User: The target is a WLM domain-containing protein from the FCB group of bacteria, possibly just one domain of it. The binder is a nanobody of 112 residues. Both are numbered sequentially along the chains shown, so antibody numbering schemes don't apply.
Target: MNIRYEGRELQVVFEGRTNRSRPRSVRNEPLQTRLRQALGRVAPNVEAYEVVVSAWLPGDHPPGHQGGYCQYSNRTLHLEDVDDPKDAIVWNRLIETALHEMAHLIHGPSNDPHGHTWIHICARLLAIAHQNQVYNYQLAQQHDMAGSDAYRSHLMEQVETLVSDTSLPTITNQMI
Starting binder: EVQLVESGGGLVQAGGSLRLSCVASGIDISDDALAWYRQPPGNERDWVATIYDSSTYYADSVKGRFTVSRDNAKNTLYLQMNSLEPEDTATYYCWDLYDFIWGQGTLVTVSS

Predicted complex (target, then binder):
Amino acid sequence: MNIRYEGRELQVVFEGRTNRSRPRSVRNEPLQTRLRQALGRVAPNVEAYEVVVSAWLPGDHPPGHQGGYCQYSNRTLHLEDVDDPKDAIVWNRLIETALHEMAHLIHGPSNDPHGHTWIHICARLLAIAHQNQVYNYQLAQQHDMAGSDAYRSHLMEQVETLVSDTSLPTITNQMI
Amino acid sequence: EVQLVESGGGLVQAGGSLRLSCVASGIDISDDALAWYRQPPGNERDWVATIYDSSTYYADSVKGRFTVSRDNAKNTLYLQMNSLEPEDTATYYCWDLYDFIWGQGTLVTVSS
């Protein structure tokens, strides 16, 4: 990926990736497909969302944090590409971030984007993901993301509570 | 077609040991993250252990008692279970994280 600095174009190598192994396209279509399959096990209406995995610039987020954002206008999840998605820790972070952004899309734009309502939505998605072996909350607690935000400990408490609830409804029955 | 076949389950007394095997076909297990899950009677599947490359991870309830390993030449995943307790009674499943493939399971019953 290239950036411009003082009118010059510079070659940038993202952390944990090599330029030589990736085409100039910023998208990782195989990983996008894999993530859609995984998210479909959590939210059966996953086809209503677009999932994009692309290269990001260095320093867009704290080290050890999985990059992600959502785009409300076209219901798109944007995830930073990773070097080794088969690593269980890396996969877990990808899924947690994808569901974090999906929870924003479900919740909608808000002045309190990580408040109680968002936490409830996100925790339900993560609990369902855990129950379907797409996500492992126990592994996430053992290997927390570096620089985790203050809301995350509360989120994980809610996930633990919900995982013990065998009557947890599917997301499609609760979503608009 | 990817297949995972578990074996080695049975009845064992508390304090005993068992070794479970999961033979894979259609994939090279050295390339994937593989895990053991268990489903106690009447309960949801619980994570037990994961192996990827040279790294191993364990649920807190089994750490120090169970060891996950693999033999790449035999394309086989193992779970060595020591100091077994009645709460370890479950059907044990082999899981391929990347392909979302389960085995059929093997029943372990731990009697007091």
């Amino acid at each position: 990926m290239n950036i411009r600095y003082e009118g010059r174009e510079l070659q940038v190598v993202f952390e944990g990736r090599t330029n030589r192994s990736r085409p100039r396209s910023v998208r990782n279509e195989p990983l996008q497909t894999r993530l859609r399959q995984a998210l479909g096990r959590v939210a059966p209406n996953v086809e209503a969302y677009e999932v994009v995995v692309s290269a990001w610039l260095p320093g867009d987020h704290p080290p050890g944090h999985q990059g992600g954002y959502c785009q409300y206008s076209n219901r798109t999840l944007h995830l930073e590409d990773v070097d080794d998605p088969k690593d269980a820790i890396v996969w877990n972070r990808l899924i947690e971030t994808a569901l974090h952004e999906m929870a924003h899309l479900i919740h909608g734009p808000s002045n309190d984007p990580h408040g109680h309502t968002w936490i409830h939505i996100c925790a339900r998605l993560l609990a369902i993901a855990h129950q379907n072996q797409v996500y492992n909350y126990q592994l996430a607690q053992q290997h927390d993301m570096a620089g985790s935000d203050a809301y995350r400990s509360h989120l994980m408490e809610q996930v633990e509570t919900l995982v013990s609830d065998t009557s947890l409804p599917t997301i499609t029955n609760q979503m608009i | 077609e990817v297949q995972l076949v578990e074996s080695g389950g049975g009845l064992v007394q508390a304090g005993g040991s068992l070794r479970l095997s999961c033979v894979a076909s259609g994939i090279d297990i050295s390339d994937d993250a593989l895990a053991w899950y268990r489903q106690p009677p009447g309960n949801e599947r619980d994570w037990v252990a994961t192996i990827y490359d040279s790294s191993t991870y364990y649920a807190d309830s089994v750490k120090g008692r169970f060891t996950v390993s693999r033999d790449n030449a035999k394309n086989t995943l193992y779970l060595q279970m020591n100091s077994l307790e009645p709460e370890d009674t479950a059907t044990y499943y082999c899981w391929d994280l990347y392909d979302f493939i389960w085995g059929q399971g093997t029943l372990v019953t731990v009697s007091s």
How does this design sit on the target?

Expert: One caution first: everything here, structures and binding effects alike, is estimated from computer models, and none of it has been tested in the lab.

In the model, the binder meets three neighboring parts of the target. The first is the loop D84 to D87 with the helix start just after it, A88 and I89. In CDR1, binder D32 forms a salt bridge with target K86. In CDR2, Y52 hydrogen-bonds to D84 and lies against K86 and D87. The second part is the late helix. Binder Y57 nestles among I89, L139 and H143, W47 covers N136, L139 and Q142, and the backbone of Y58 hydrogen-bonds to Q142. The third is the helix carrying R34 and R41, along with the loop around Q133. CDR3 works here: Y98 on R34 and K86, F100 on A38 and R41, W95 on Q133, while L97 reaches A88 and W91. This design is the first baseline.

User: Trial 1 is D99A+F100Y, both in CDR3. D99 only grazes target R34, and F100 rests on A38 and R41. If we make D99A+F100Y, do we lose predicted affinity?

Expert: Yes, predicted affinity falls, so the baseline stays as it is. A99 has no steady contact. Y100 keeps R41 and reaches V134 but gives up A38. Losing a negative charge near R34 may cost something, though the pair can't be separated here.

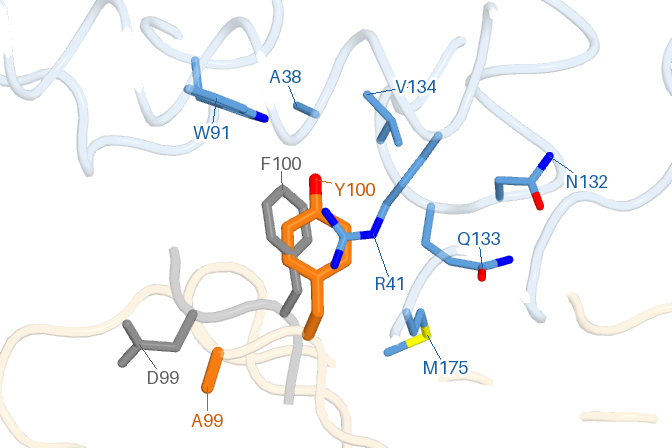
D99A and F100Y near target residues A38, R41, Q133 and V134, with old side chains gray, new ones orange and the target's residues blue. In every panel, a dashed line is a polar contact in that particular model; the text counts only contacts that most of the models share.

User: Trial 2 is T50I+D99A. T50, in CDR2, makes slight contact with target A88, and D99 is again the residue beside R34. Classify the effect of T50I+D99A on predicted interface affinity: enhancing, neutral, or detrimental?

Expert: Neutral, by the prediction, and the baseline is kept. I50 now sits firmly on A88, as expected of a larger, greasier side chain, and A99 touches nothing steadily. Meanwhile L97 loses both A88 and W91. The gain and the loss may roughly cancel.

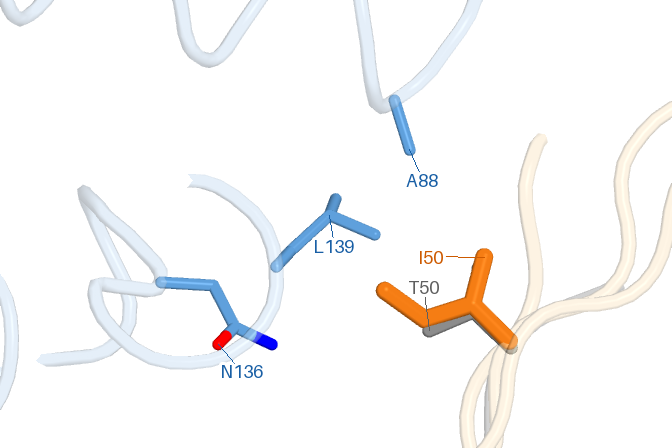
T50I beside target residues A88, N136 and L139.

User: Trial 3 is Y58F in CDR2. The listed contact of Y58 is a hydrogen bond from its backbone to target Q142. Is predicted binding to the target enhanced by the Y58F variant?

Expert: No, it is essentially unaltered in the model, and the baseline stays. F58 keeps the same backbone hydrogen bond, and F100 picks up target Q37. The edit removes only a hydroxyl that had no listed contact of its own, which probably explains the small effect.

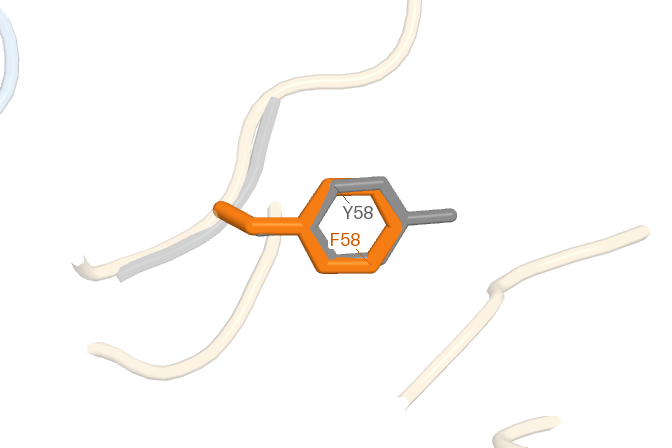
Y58F, with no target residue close enough to be drawn.

User: Trial 4 is Y57L, also in CDR2. Y57 sits against target I89, L139 and H143. Classify the Y57L variant as affinity-enhancing, affinity-reducing, or neutral toward the target, as predicted.

Expert: Affinity-reducing, and the predicted drop is large. The baseline is unchanged. The model no longer places the binder reliably, so there are no new contacts to read. Leucine is greasy enough for I89 and L139 but smaller than tyrosine and without a ring, so greasiness alone is probably not sufficient.

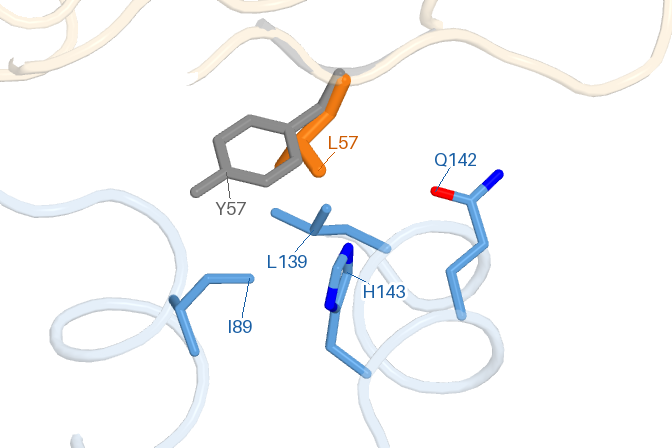
Y57L laid onto the earlier design's pose, near target residues I89, L139, Q142 and H143.

User: Trial 5 is F100D in CDR3. F100 lies on target A38 and R41. If we make F100D, do we lose predicted affinity?

Expert: Yes, the model has affinity falling a long way, and the baseline holds. No trustworthy placement comes out for D100. An acid might seem a fair partner for R41, but it is small and charged where an aromatic ring had been, and that loss of ring surface likely matters more.

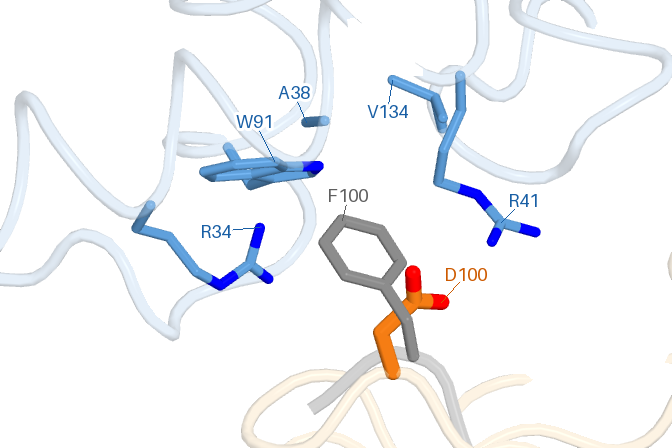
F100D laid onto the earlier design's pose, near target residues R34, A38, R41, W91 and V134.

User: Trial 6 returns to position 57 with Y57Q. The baseline tyrosine still touches target I89, L139 and H143. Classify the effect of Y57Q on predicted interface affinity: enhancing, neutral, or detrimental?

Expert: Detrimental, again by a wide predicted margin, so Y57 remains in the baseline. The model can't settle on a position for this variant either. Glutamine is polar and has no ring, which probably suits I89 and L139 poorly.

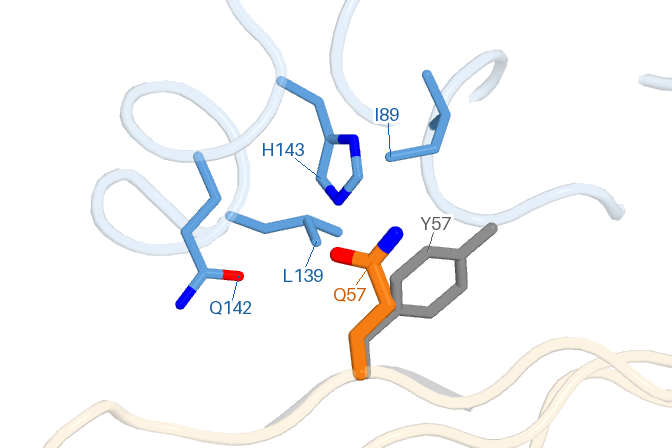
Y57Q laid onto the earlier design's pose, near target residues I89, L139, Q142 and H143.

User: Trial 7 is D32E in CDR1. D32 holds a salt bridge with target K86. Is predicted binding to the target enhanced by the D32E variant?

Expert: Yes, it is predicted to be enhanced, and E32 joins the baseline. The salt bridge with K86 is still there. Glutamate carries the same charge on a side chain one carbon longer, and that extra reach may suit the lysine better, though the contact list alone doesn't prove it.

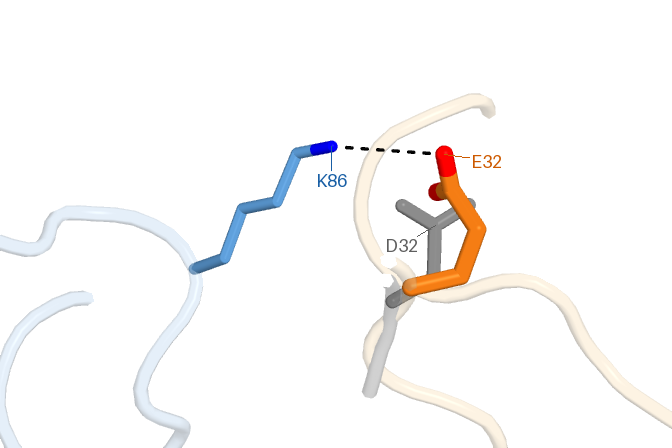
D32E facing target residue K86.

User: Trial 8 is D31L+Y58M. The backbone of D31, in CDR1, hydrogen-bonds to target K86, and that of Y58 hydrogen-bonds to Q142. Classify the D31L+Y58M variant as affinity-enhancing, affinity-reducing, or neutral toward the target, as predicted.

Expert: Affinity-reducing, with a large predicted loss, so neither edit is carried forward. M58 keeps the backbone bond to Q142, whereas L31 is left with only a faint touch on K86. Swapping an acid for a greasy residue near a lysine is a plausible cost, but no variant here tests D31L alone.

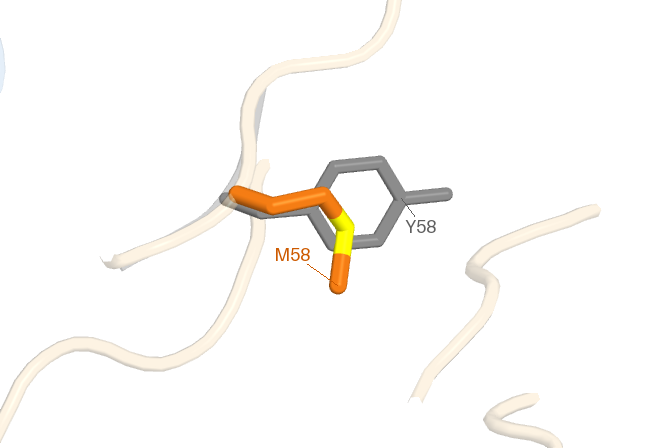
Y58M, with no target residue close enough to be drawn.

User: Trial 9 is Y98N in CDR3. In the current baseline Y98 lies against target R34, P85, K86 and W91, and its backbone hydrogen-bonds to R34. If we make Y98N, do we lose predicted affinity?

Expert: Yes, a great deal of it, according to the model, and Y98 stays in the baseline. The variant has no dependable placement. Asparagine is much smaller and has no ring, so it probably can't cover the four target residues that the tyrosine spans.

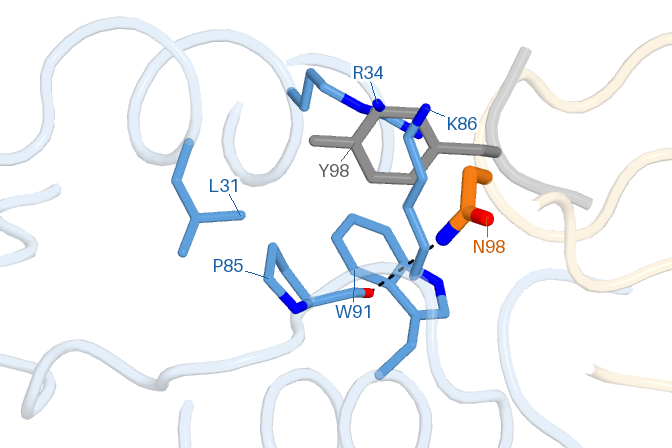
Y98N near target residues L31, R34, P85, K86 and W91.

User: Trial 10 is Y52D+Y57P, both in CDR2. Y52 hydrogen-bonds to target D84 and also touches K86 and D87, while Y57 sits on I89, L139 and H143. Classify the effect of Y52D+Y57P on predicted interface affinity: enhancing, neutral, or detrimental?

Expert: Detrimental, and heavily so in the prediction. The baseline is unchanged. The binder moves to a different place on the target, where D52 hydrogen-bonds to T117 and P57 comes only loosely near P109. Removing two aromatic anchors together may have freed it from the original site, but the trial can't say which counts more.

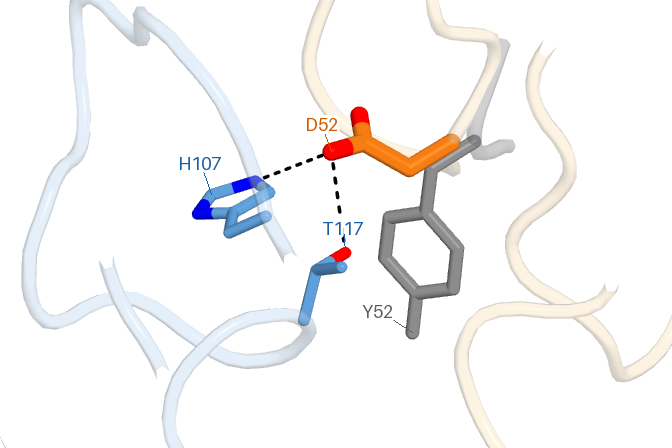
Y52D with the old binder laid onto the new pose, near target residues H107 and T117.

User: Trial 11 is A33S+F100Y. A33, in CDR1, just brushes target K86, and F100 touches A38, R41 and V134. Is predicted binding to the target enhanced by the A33S+F100Y variant?

Expert: Yes, strongly enhanced in the prediction, and both edits enter the baseline. The S33 side chain hydrogen-bonds to the backbone of K86 and A88 and also rests on A88. Y100 touches R41 and Q133, and its side chain hydrogen-bonds to the backbone of N132. The new polar contacts on both residues are a likely reason, but the credit belongs to the pair, since neither edit was tried alone.

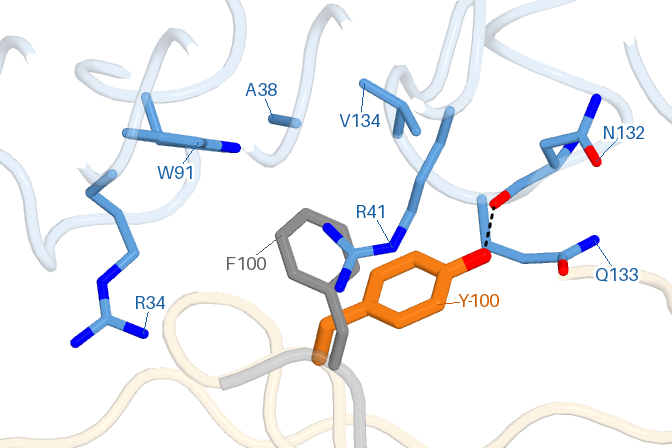
F100Y near target residues R34, A38, R41, N132, Q133 and V134.

User: Trial 12 is S33W, at the position just changed. S33 hydrogen-bonds to the backbone of target K86 and A88. Classify the S33W variant as affinity-enhancing, affinity-reducing, or neutral toward the target, as predicted.

Expert: Affinity-reducing, by a large predicted amount, so S33 is retained. The model gives no reliable placement for W33. Tryptophan is far bulkier than serine, and it probably doesn't fit where a small side chain sat close to the target.

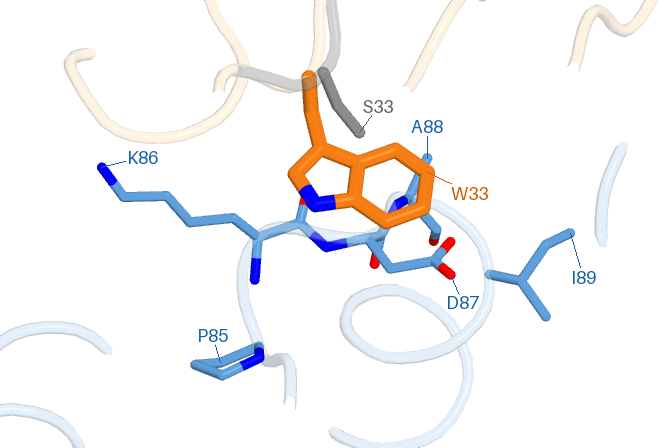
S33W laid onto the earlier design's pose, near target residues P85, K86, D87, A88 and I89.

User: Trial 13 is D31N+Y100D. D31 now has only a light contact with target K86, while Y100 touches R41 and Q133 and hydrogen-bonds to the backbone of N132. If we make D31N+Y100D, do we lose predicted affinity?

Expert: Yes, the predicted loss is large, and the baseline stays put. Neither new residue is placed with any certainty. Aspartate at 100 also did badly by itself in trial 5, so it may account for much of this, but the share due to D31N is unknown.

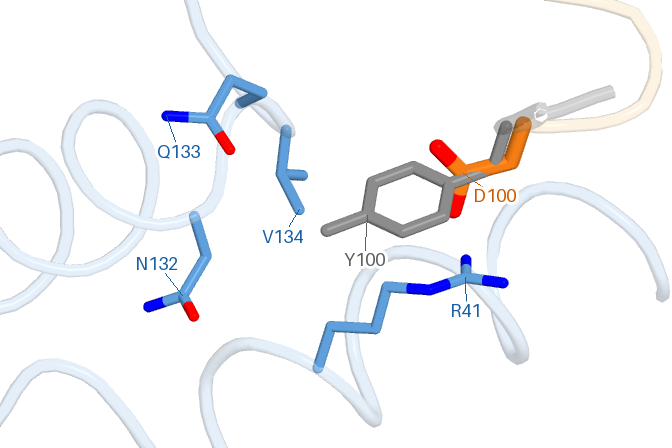
Y100D laid onto the earlier design's pose, near target residues R41, N132, Q133 and V134.

User: Trial 14 is Y52N. Y52 hydrogen-bonds to target D84 and lies against D84, K86 and D87. Classify the effect of Y52N on predicted interface affinity: enhancing, neutral, or detrimental?

Expert: Detrimental, with another large predicted drop, and Y52 stays in the baseline. N52 hydrogen-bonds to D87 instead, but its contacts with D84 and K86 are gone, as is the hydrogen bond between binder D60 and Q142. A small polar side chain probably can't replace the broad surface of the tyrosine.

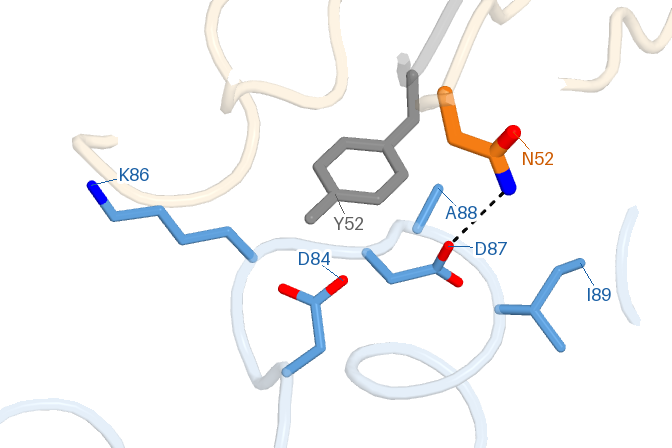
Y52N near target residues D84, K86, D87, A88 and I89.

User: Trial 15 is W95H in CDR3. W95 lies against target Q133. Is predicted binding to the target enhanced by the W95H variant?

Expert: Yes, enhanced in the prediction, so H95 joins the baseline. The contacts don't clearly explain it. H95 hardly meets Q133, D60 loses its hydrogen bond to Q142, and L97 loses W91. On the other side, binder R45 now touches Q133 and Y98 reaches L31. Perhaps the smaller ring lets its neighbors settle better.

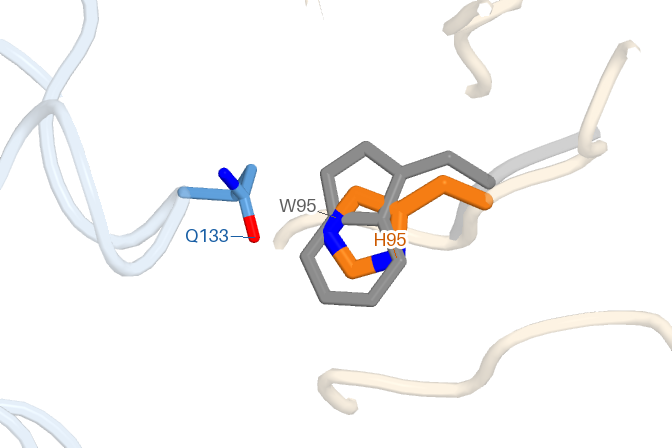
W95H beside target residue Q133.

User: Which design ends up best, and what does this target want from a binder?

Expert: The best is the starting design plus D32E, A33S, W95H and F100Y, predicted to bind far better than the start.
Final binder: EVQLVESGGGLVQAGGSLRLSCVASGIDISDESLAWYRQPPGNERDWVATIYDSSTYYADSVKGRFTVSRDNAKNTLYLQMNSLEPEDTATYYCHDLYDYIWGQGTLVTVSS

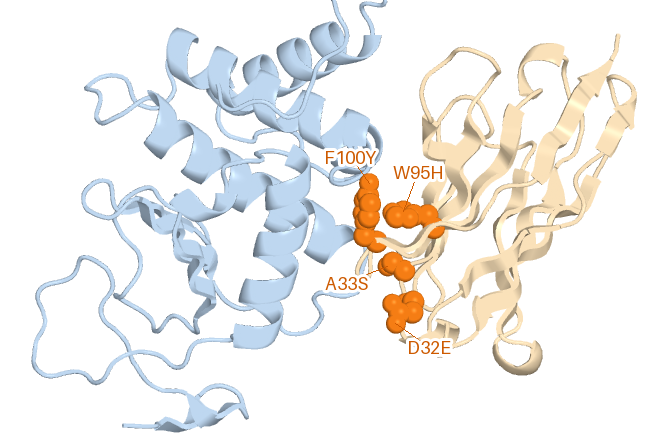
The whole final complex, with the target pale blue, the binder pale orange and the side chains that differ from the start shown as orange spheres.

The predictions favor keeping three tyrosines. Y52 covers D84, K86 and D87, and Y57 fills the space by I89, L139 and H143. Y98 spans R34, P85, K86 and W91. Smaller replacements without an aromatic ring do badly at all three, whether polar or, at 57, greasy.

Around K86, they favor an acid at 32, with glutamate ahead of aspartate. Position 33 seems to want something small: serine does well alongside F100Y, and tryptophan is a poor choice. Position 100 calls for an aromatic ring and not aspartate. Tyrosine there belongs to a strong pair with S33 but to a losing one with D99A, so its own worth is open.

Some positions look more forgiving. Y58 tolerates phenylalanine, probably because its link to Q142 runs through the backbone, and histidine is preferred to tryptophan at 95. Changes at D31 appear only in losing pairs, so leaving it alone is the cautious choice. D99 is unsettled too: alanine there is neutral with T50I and worse with F100Y, yet in the final model D99 forms a salt bridge with R34, a reason to keep it.